Fitting a nanobody to a surface of charges and prolines

A binder at this site faces a mixed chemical problem: long, positively charged side chains lie among nonpolar ones, on helices and strands beside a proline-rich loop. Charges brought into an interface give up water and need partners in return, while nonpolar groups need a matching shape. The target is an HTH hxlR-type domain-containing protein from Lactobacillaceae, and the binder is a nanobody. Every structure here, and every gain, loss or tie, is a computational estimate rather than a measurement.

Target sequence: MKKKRKGGTTMAFEPVDCWIDAGLDSLLGKWKIPVLIQLRATPVLRFSDLQRALPDVTKKMLTQTLRELAADDLVQRTVYPTVPPKVEYRLTAHGQELIPTLDALHAWGIQHRAHLQASGQRGAGAE

Starting nanobody: QVQLQESGGGSVQAGGSLKLSCAASGRLSDLYTLGWFRQAPGQDREFVATILTDGRTFYADSVKGRFTISRDNAKNTGYLQMNSLKPEDTAVYYCAAGPDVYDFDEDDLDYWGQGTQVTVSS

Backbone model:
Amino acid sequence: MKKKRKGGTTMAFEPVDCWIDAGLDSLLGKWKIPVLIQLRATPVLRFSDLQRALPDVTKKMLTQTLRELAADDLVQRTVYPTVPPKVEYRLTAHGQELIPTLDALHAWGIQHRAHLQASGQRGAGAE
Amino acid sequence: QVQLQESGGGSVQAGGSLKLSCAASGRLSDLYTLGWFRQAPGQDREFVATILTDGRTFYADSVKGRFTISRDNAKNTGYLQMNSLKPEDTAVYYCAAGPDVYDFDEDDLDYWGQGTQVTVSS
Repeated sequence: MKKKRKGGTTMAFEPVDCWIDAGLDSLLGKWKIPVLIQLRATPVLRFSDLQRALPDVTKKMLTQTLRELAADDLVQRTVYPTVPPKVEYRLTAHGQELIPTLDALHAWGIQHRAHLQASGQRGAGAE
Repeated sequence: QVQLQESGGGSVQAGGSLKLSCAASGRLSDLYTLGWFRQAPGQDREFVATILTDGRTFYADSVKGRFTISRDNAKNTGYLQMNSLKPEDTAVYYCAAGPDVYDFDEDDLDYWGQGTQVTVSS
């Protein structure tokens, strides 16, 4: 989003640029954040390790998720020359830089959920 | 939906050559790893060779230097050139494929052919 600037004009309100959706595009999807969190907790995992850690994911969804995370340079796929070859996954350096942002969102989410329960809005409790 | 069909098996004398083909019935994504396993009577199925989506190849020690795996994505076909065949190479050979995100492991691969017999006589 780019704005056109005019010199010499003063505004009482100046709209701001928003780039949050660029970051969210790389994180949208049911399984992207769960995969990133598993790799934060255990630095090197194989596809079968991720399946076991995320028992509700289908092979198709995990395949697509790993390909998307790799395309966005958040996860690195490495083939090791064993026989047969094995494939390992880890966070890239760029993916590691994302982790503090996810941790901050997680902390706020806990506080936010507690706030909603205490205020009676969207209570935990329909169950 | 992909089905795999092997061809090119047969009988040959020791020292001879065969070339196996693996034809896919549908378009096999260029994101699938392709390879071969074999099973001799009374033995477990064993890994033979694989070709990754980036073109790298890997071989079992027992066939390295004698077998060459290749693929032609335009023809949806993989190949296993088998040279200097030994009686120990006698087996049913299976073509297999799966997404390149997996290990190339018998338990994980999605598509399998029906197998083709290779018999190497002394």

Numbering runs sequentially along each chain, without an antibody scheme. All changes are in the binder, and each is made to the best design so far, initially the starting nanobody.

Q: Is D110A predicted to bind the target more poorly than the starting nanobody?

A: Yes, far more poorly. D110, in CDR3, forms a salt bridge with target K59. Alanine has no charge to offer, and the variant cannot be placed on the target with confidence. The ion pair probably helps anchor the loop, so D110 stays.

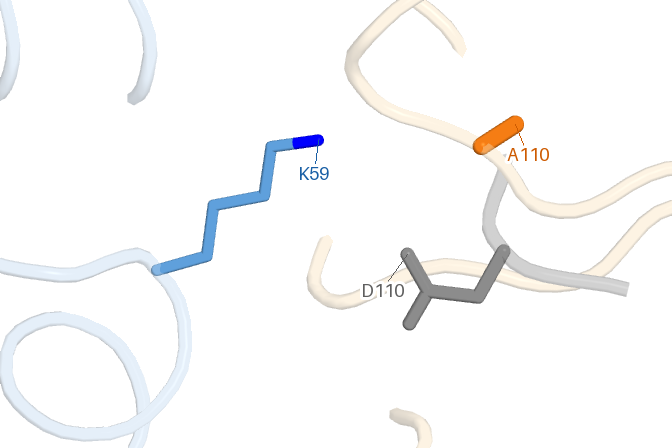
D110A beside target K59, with the old side chain grey, the new one orange and target residues blue. Throughout, dashed lines are the polar contacts of just the one model drawn; the text goes by what most predictions agree on, which may be fewer bonds.

Q: True or false: F58L/Y102Q/D103G is expected to cost the binder some of its binding.

A: False; it gains predicted binding. In CDR2, L58 lies against target P81 and P85, as phenylalanine did. In CDR3, Q102 keeps the tyrosine's contact with target F47 and hydrogen-bonds to target K59, which the ring simply leaned on. G103 only grazes target P85 and V87, giving up the aspartate's salt bridge to R46, contact with K86 and hydrogen bond to the V87 backbone.

Nearby, binder F104 now meets target P85 and forms a backbone-to-backbone hydrogen bond with it. Binder L52 shifts from target V79 to P85, and binder R56 no longer sits close to the like-charged target R77. No single change can take the credit, and all three are carried forward as the best design so far.

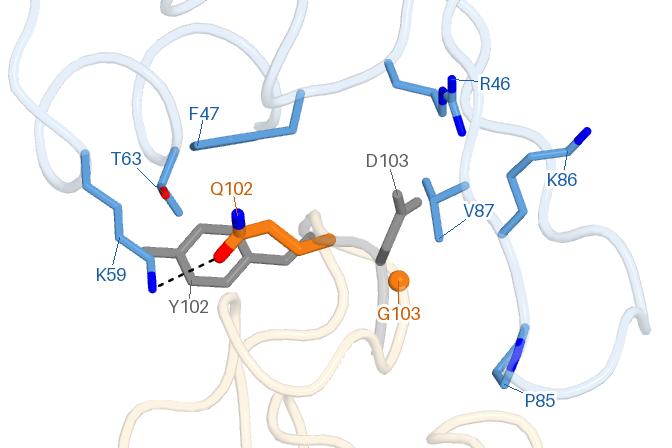
Y102Q/D103G with target R46, F47, K59 and P85 to V87.

Q: Does V101L favour binding or disfavour it?

A: It strongly disfavours predicted binding. V101 of CDR3 nestles among target F47, T63 and R67, with its backbone hydrogen-bonded to target Y89. Leucine yields no reliable model of the complex. It is also nonpolar, but longer and branched farther out, so shape is the likely problem.

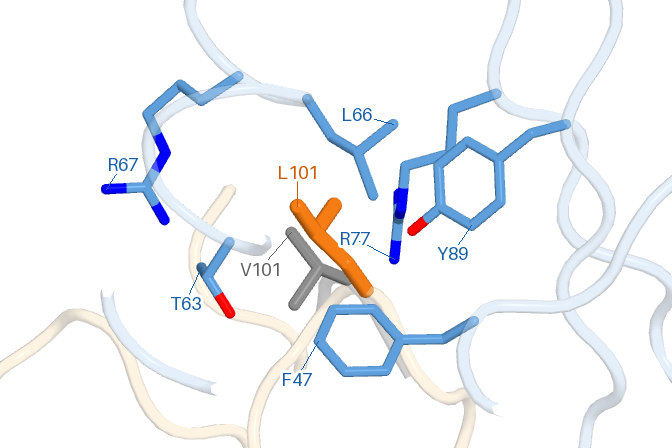
V101L among target F47, T63, R67 and Y89.

Q: Is L58W/Y59M/Q102Y a poorer binder than the best design so far?

A: Yes, a much poorer one in the prediction. Before the changes, L58 rests on target P81 and P85, its CDR2 neighbour Y59 brushes target V83, and Q102 touches target F47 and bonds to K59. Afterwards the binder's position is uncertain, so the loss cannot be traced to one residue.

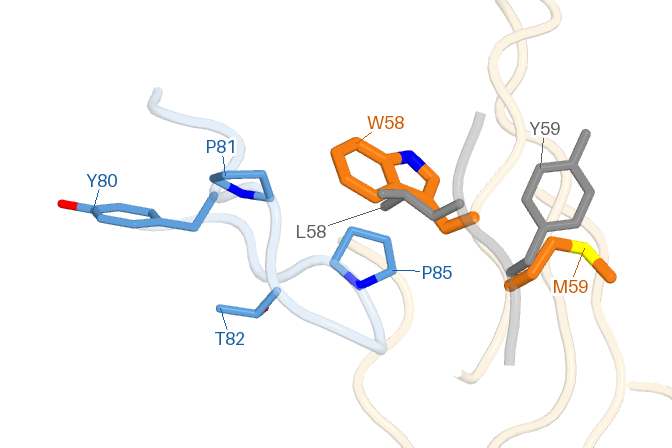
L58W/Y59M beside target Y80, P81, T82 and P85.

Q: True or false: V101T would cost the binder some of its binding.

A: False; predicted binding is about the same. Threonine has nearly the shape of valine and keeps its contacts with target F47, T63, R67 and Y89, adding a hydrogen bond to T63. That bond may just repay the cost of taking a hydroxyl out of water. V101 is retained.

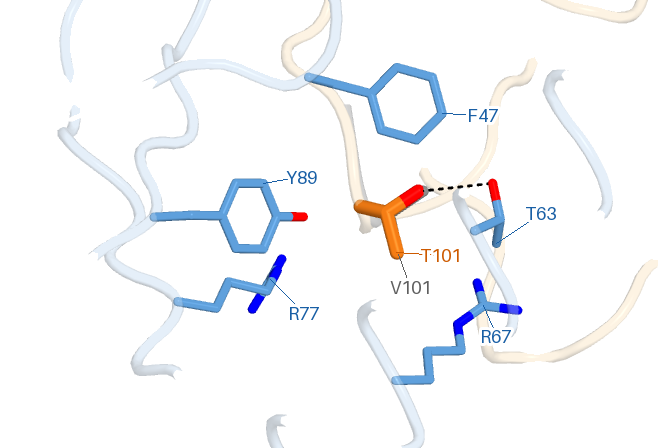
V101T with target F47, T63, R67 and Y89.

Q: Does L31D help or hinder binding?

A: It hinders it, according to the model. L31, in CDR1, lies along target R67. Aspartate stays in contact and adds a salt bridge, yet the design is worse. Since R67 already pairs with binder D100, another carboxylate may bring too little to replace a nonpolar contact.

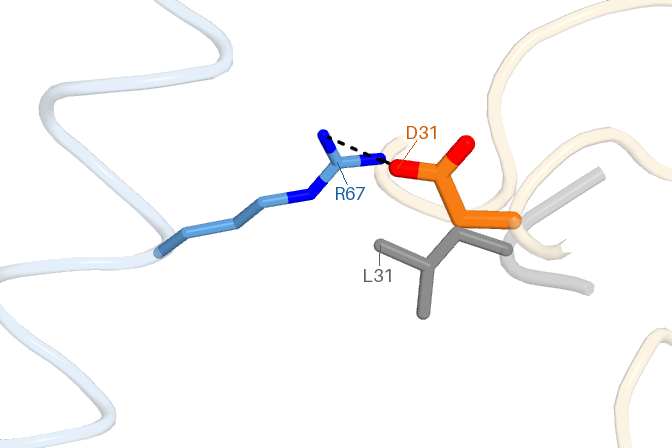
L31D next to target R67.

Q: Is L31D/V101M/F104P expected to be a weaker binder than the best design so far?

A: Yes, much weaker. D31 again pairs with target R67. M101 keeps the valine's contacts and reaches farther, to target L66, R77 and Y89. P104 still touches target P85, but proline has no amide hydrogen, and the backbone hydrogen bond made by F104 disappears. Binder L52 also leaves P85. The loss exceeds that of L31D alone, suggesting that one or both CDR3 changes add to the harm.

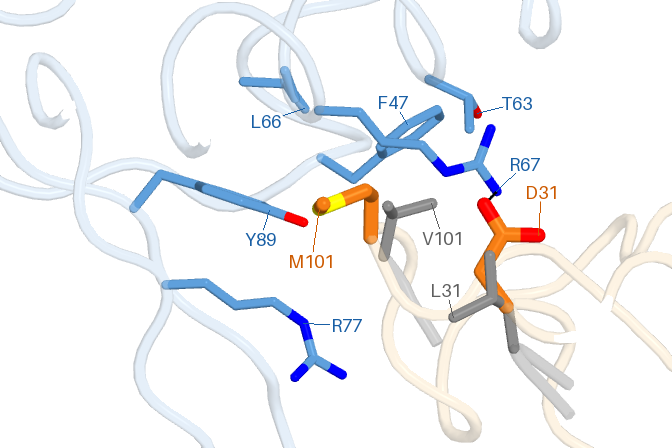
V101M and L31D with target F47, T63, L66, R67, R77 and Y89.

Q: True or false: P99D would weaken binding.

A: True; much of the predicted binding is lost. P99 of CDR3 sits against target K59, whereas D99 touches target T63 and pairs with R67. Binder D100 trades R67 for target R77, and Q102 gains contact with target K59 and a hydrogen bond to T63. Meanwhile binder L52 loses its contact with target P85, and F104 its backbone bond there. Swapping a rigid proline for a competing acid appears to rearrange the loop.

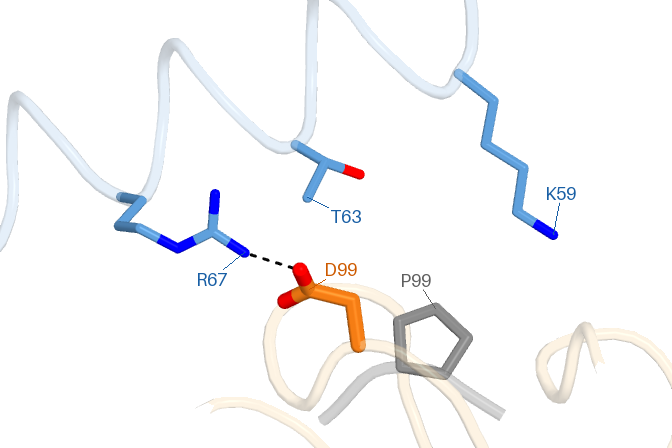
P99D with target K59, T63 and R67.

Q: Does L58W on its own favour binding or disfavour it?

A: It disfavours it, by a large computed margin. Tryptophan meets target P81 and P85 just as leucine does, but binder L52 loses P85 and Q102 loses its hydrogen bond to target K59. Aromatic rings often stack well on proline, but this one may be bulky enough to shift the whole binder.

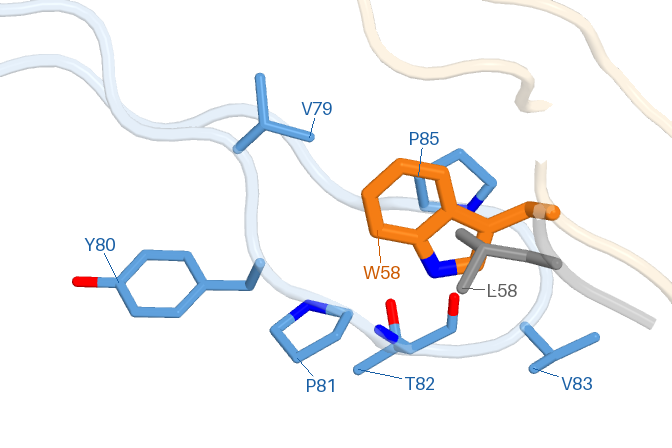
L58W beside the target stretch from V79 to P85.

Q: Is G103N a poorer binder than the best design so far?

A: Yes, it is predicted to be far poorer. Glycine makes only glancing contact with target P85 and V87. Asparagine touches target K86 and hydrogen-bonds to the V87 backbone, much as the original aspartate did. These contacts do not explain the loss; perhaps CDR3 needs the flexibility or small size of glycine here.

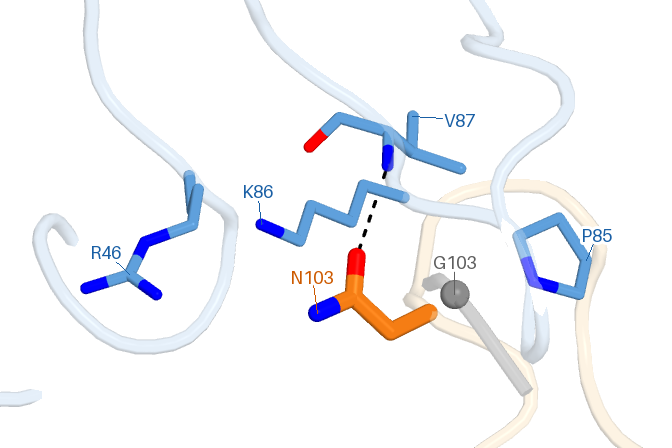
G103N near target R46, P85, K86 and V87.

Q: True or false: D100N would cost the binder some of its hold on the target.

A: True; the predicted loss is large. D100 of CDR3 forms a salt bridge with target R67, lies against target R77 and hydrogen-bonds to it through the backbone. Asparagine is nearly the same size but neutral, and it leaves the binder without a convincing placement. The negative charge is probably what this pair of arginines requires.

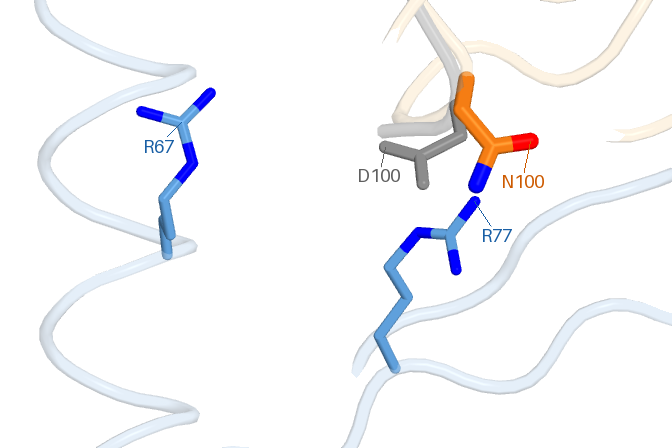
D100N with target R67 and R77.

Q: Does L52E/L58G/D108Y work for binding or against it?

A: Heavily against it, in the prediction. In CDR2, L52 and L58 cover target P85, with L58 also on P81, while D108 of CDR3 only skims target K59. No dependable complex emerges for the variant. Putting a charge and a gap against the prolines is a plausible cause, though none of these changes is tested alone.

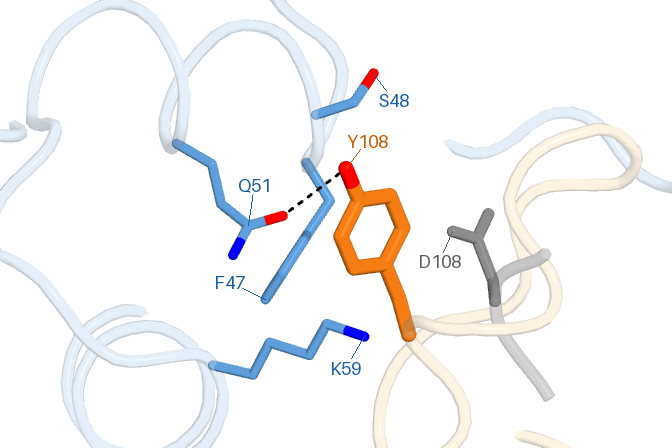
D108Y near target F47, S48, Q51 and K59.

Q: Is L58V a poorer binder than the best design so far?

A: No, it is a better one as modelled. Valine touches target P81 and P85 just as leucine does, so the contacts leave the gain unexplained. Given the result with tryptophan, a compact side chain may let CDR2 settle more easily against this loop. V58 is carried forward into the new best design so far.

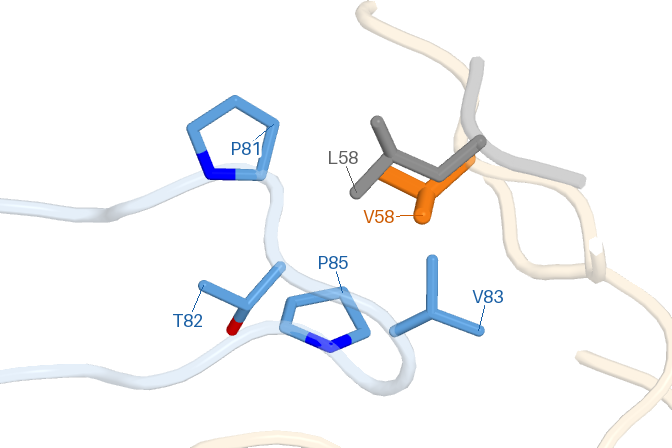
L58V beside target P81, T82, V83 and P85.

Q: True or false: with V58 in place, P99D would reduce binding.

A: True; predicted binding again falls sharply. Position 99 once more exchanges target K59 for T63 and a salt bridge with R67. Binder D100 gains a pairing with target R77, V101 reaches target L66, and Q102 bonds to target T63. As before, F104 loses its backbone bond to target P85, which supports the idea that proline holds CDR3 in a useful shape.

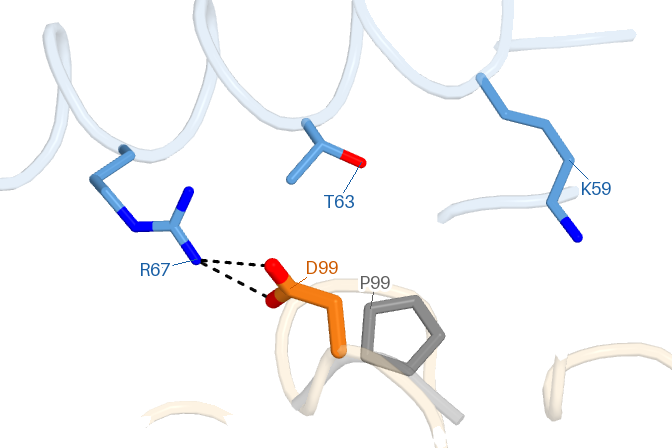
P99D in the V58 design, with target K59, T63 and R67.

Q: Does P99L/G103P/F104M favour binding or disfavour it?

A: It greatly disfavours computed binding. The changes remove the proline resting on target K59, the glycine skirting target P85, K86 and V87, and the phenylalanine whose backbone bonds to P85. The variant has no trustworthy docked position. Freeing one part of CDR3 while stiffening another may distort it, although the individual effects cannot be separated.

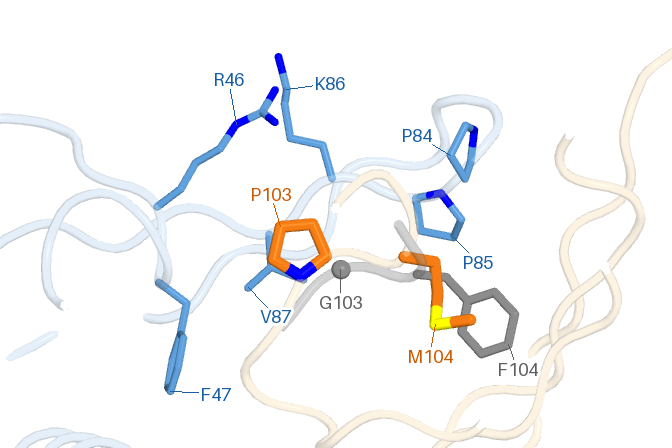
G103P/F104M with target R46, F47 and P84 to V87.

Q: Is V101P/Q102R/F104I predicted to bind less well than the best design so far?

A: Yes, far less well. V101 and F104 make backbone hydrogen bonds to target Y89 and P85 respectively, and Q102 bonds to target K59. The variant's contacts cannot be modelled with confidence. Proline cannot donate a backbone hydrogen bond, and arginine would bring a positive charge near K59, so either might contribute.

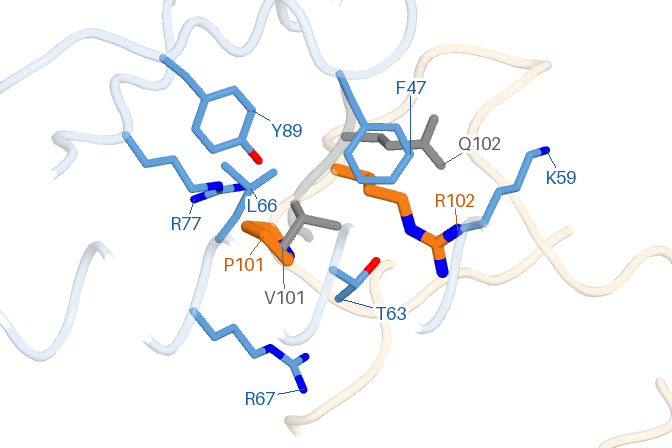
V101P/Q102R with target F47, K59, T63, R67 and Y89.

Q: True or false: in the V58 design, V101T would give up some binding.

A: False; predicted binding is essentially retained. Threonine again fits among target F47, T63 and R67, preserves the backbone bond to Y89 and adds a hydrogen bond to T63. Shape seems to count for more than polarity here, and with no clear gain V101 stays.

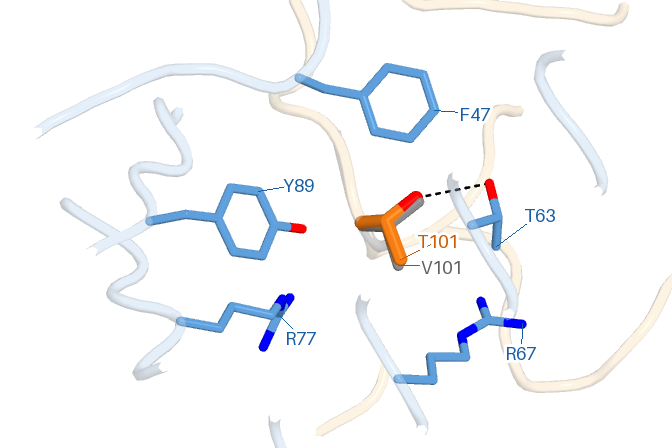
V101T in the V58 design, among target F47, T63, R67 and Y89.

The best design overall is F58V/Y102Q/D103G relative to the starting nanobody. It is predicted to bind better than the start, and its modelled interface is moderately confident.

Final nanobody: QVQLQESGGGSVQAGGSLKLSCAASGRLSDLYTLGWFRQAPGQDREFVATILTDGRTVYADSVKGRFTISRDNAKNTGYLQMNSLKPEDTAVYYCAAGPDVQGFDEDDLDYWGQGTQVTVSS

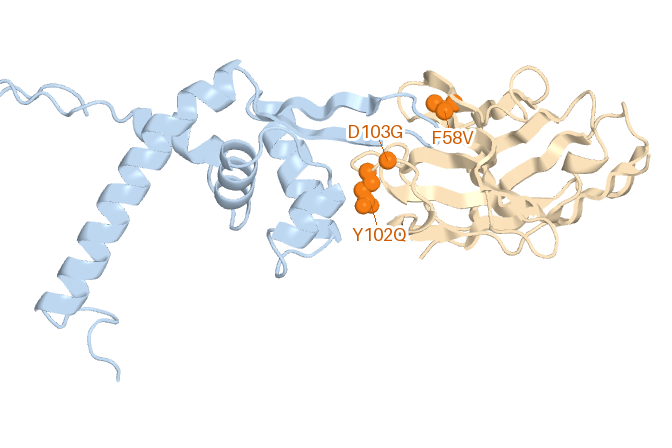
The final complex, with the target pale blue, the binder pale orange and the side chains that differ from the start as orange spheres.

The predictions favour a binder whose CDR3 supplies acids at particular places: D100 for target R67 and D110 for target K59. Position 101 suits a small, beta-branched residue, valine or threonine, beside target F47, T63 and R67. Proline at 99 and glycine at 103 are preferred, probably for loop shape, and better designs keep the backbone bond from binder F104 to target P85. Q102 offers target K59 a neutral hydrogen-bonding partner, though its own benefit is not isolated.

Against the target's loop from P81 to P85, the models favour a close, largely nonpolar surface made of binder framework F47 with T50, L52 and a compact V58. They argue against tryptophan at 58, leucine at 101, asparagine at 103, neutralising D100 or D110, and adding acids at 31 or 99, even though those acids form new salt bridges with target R67.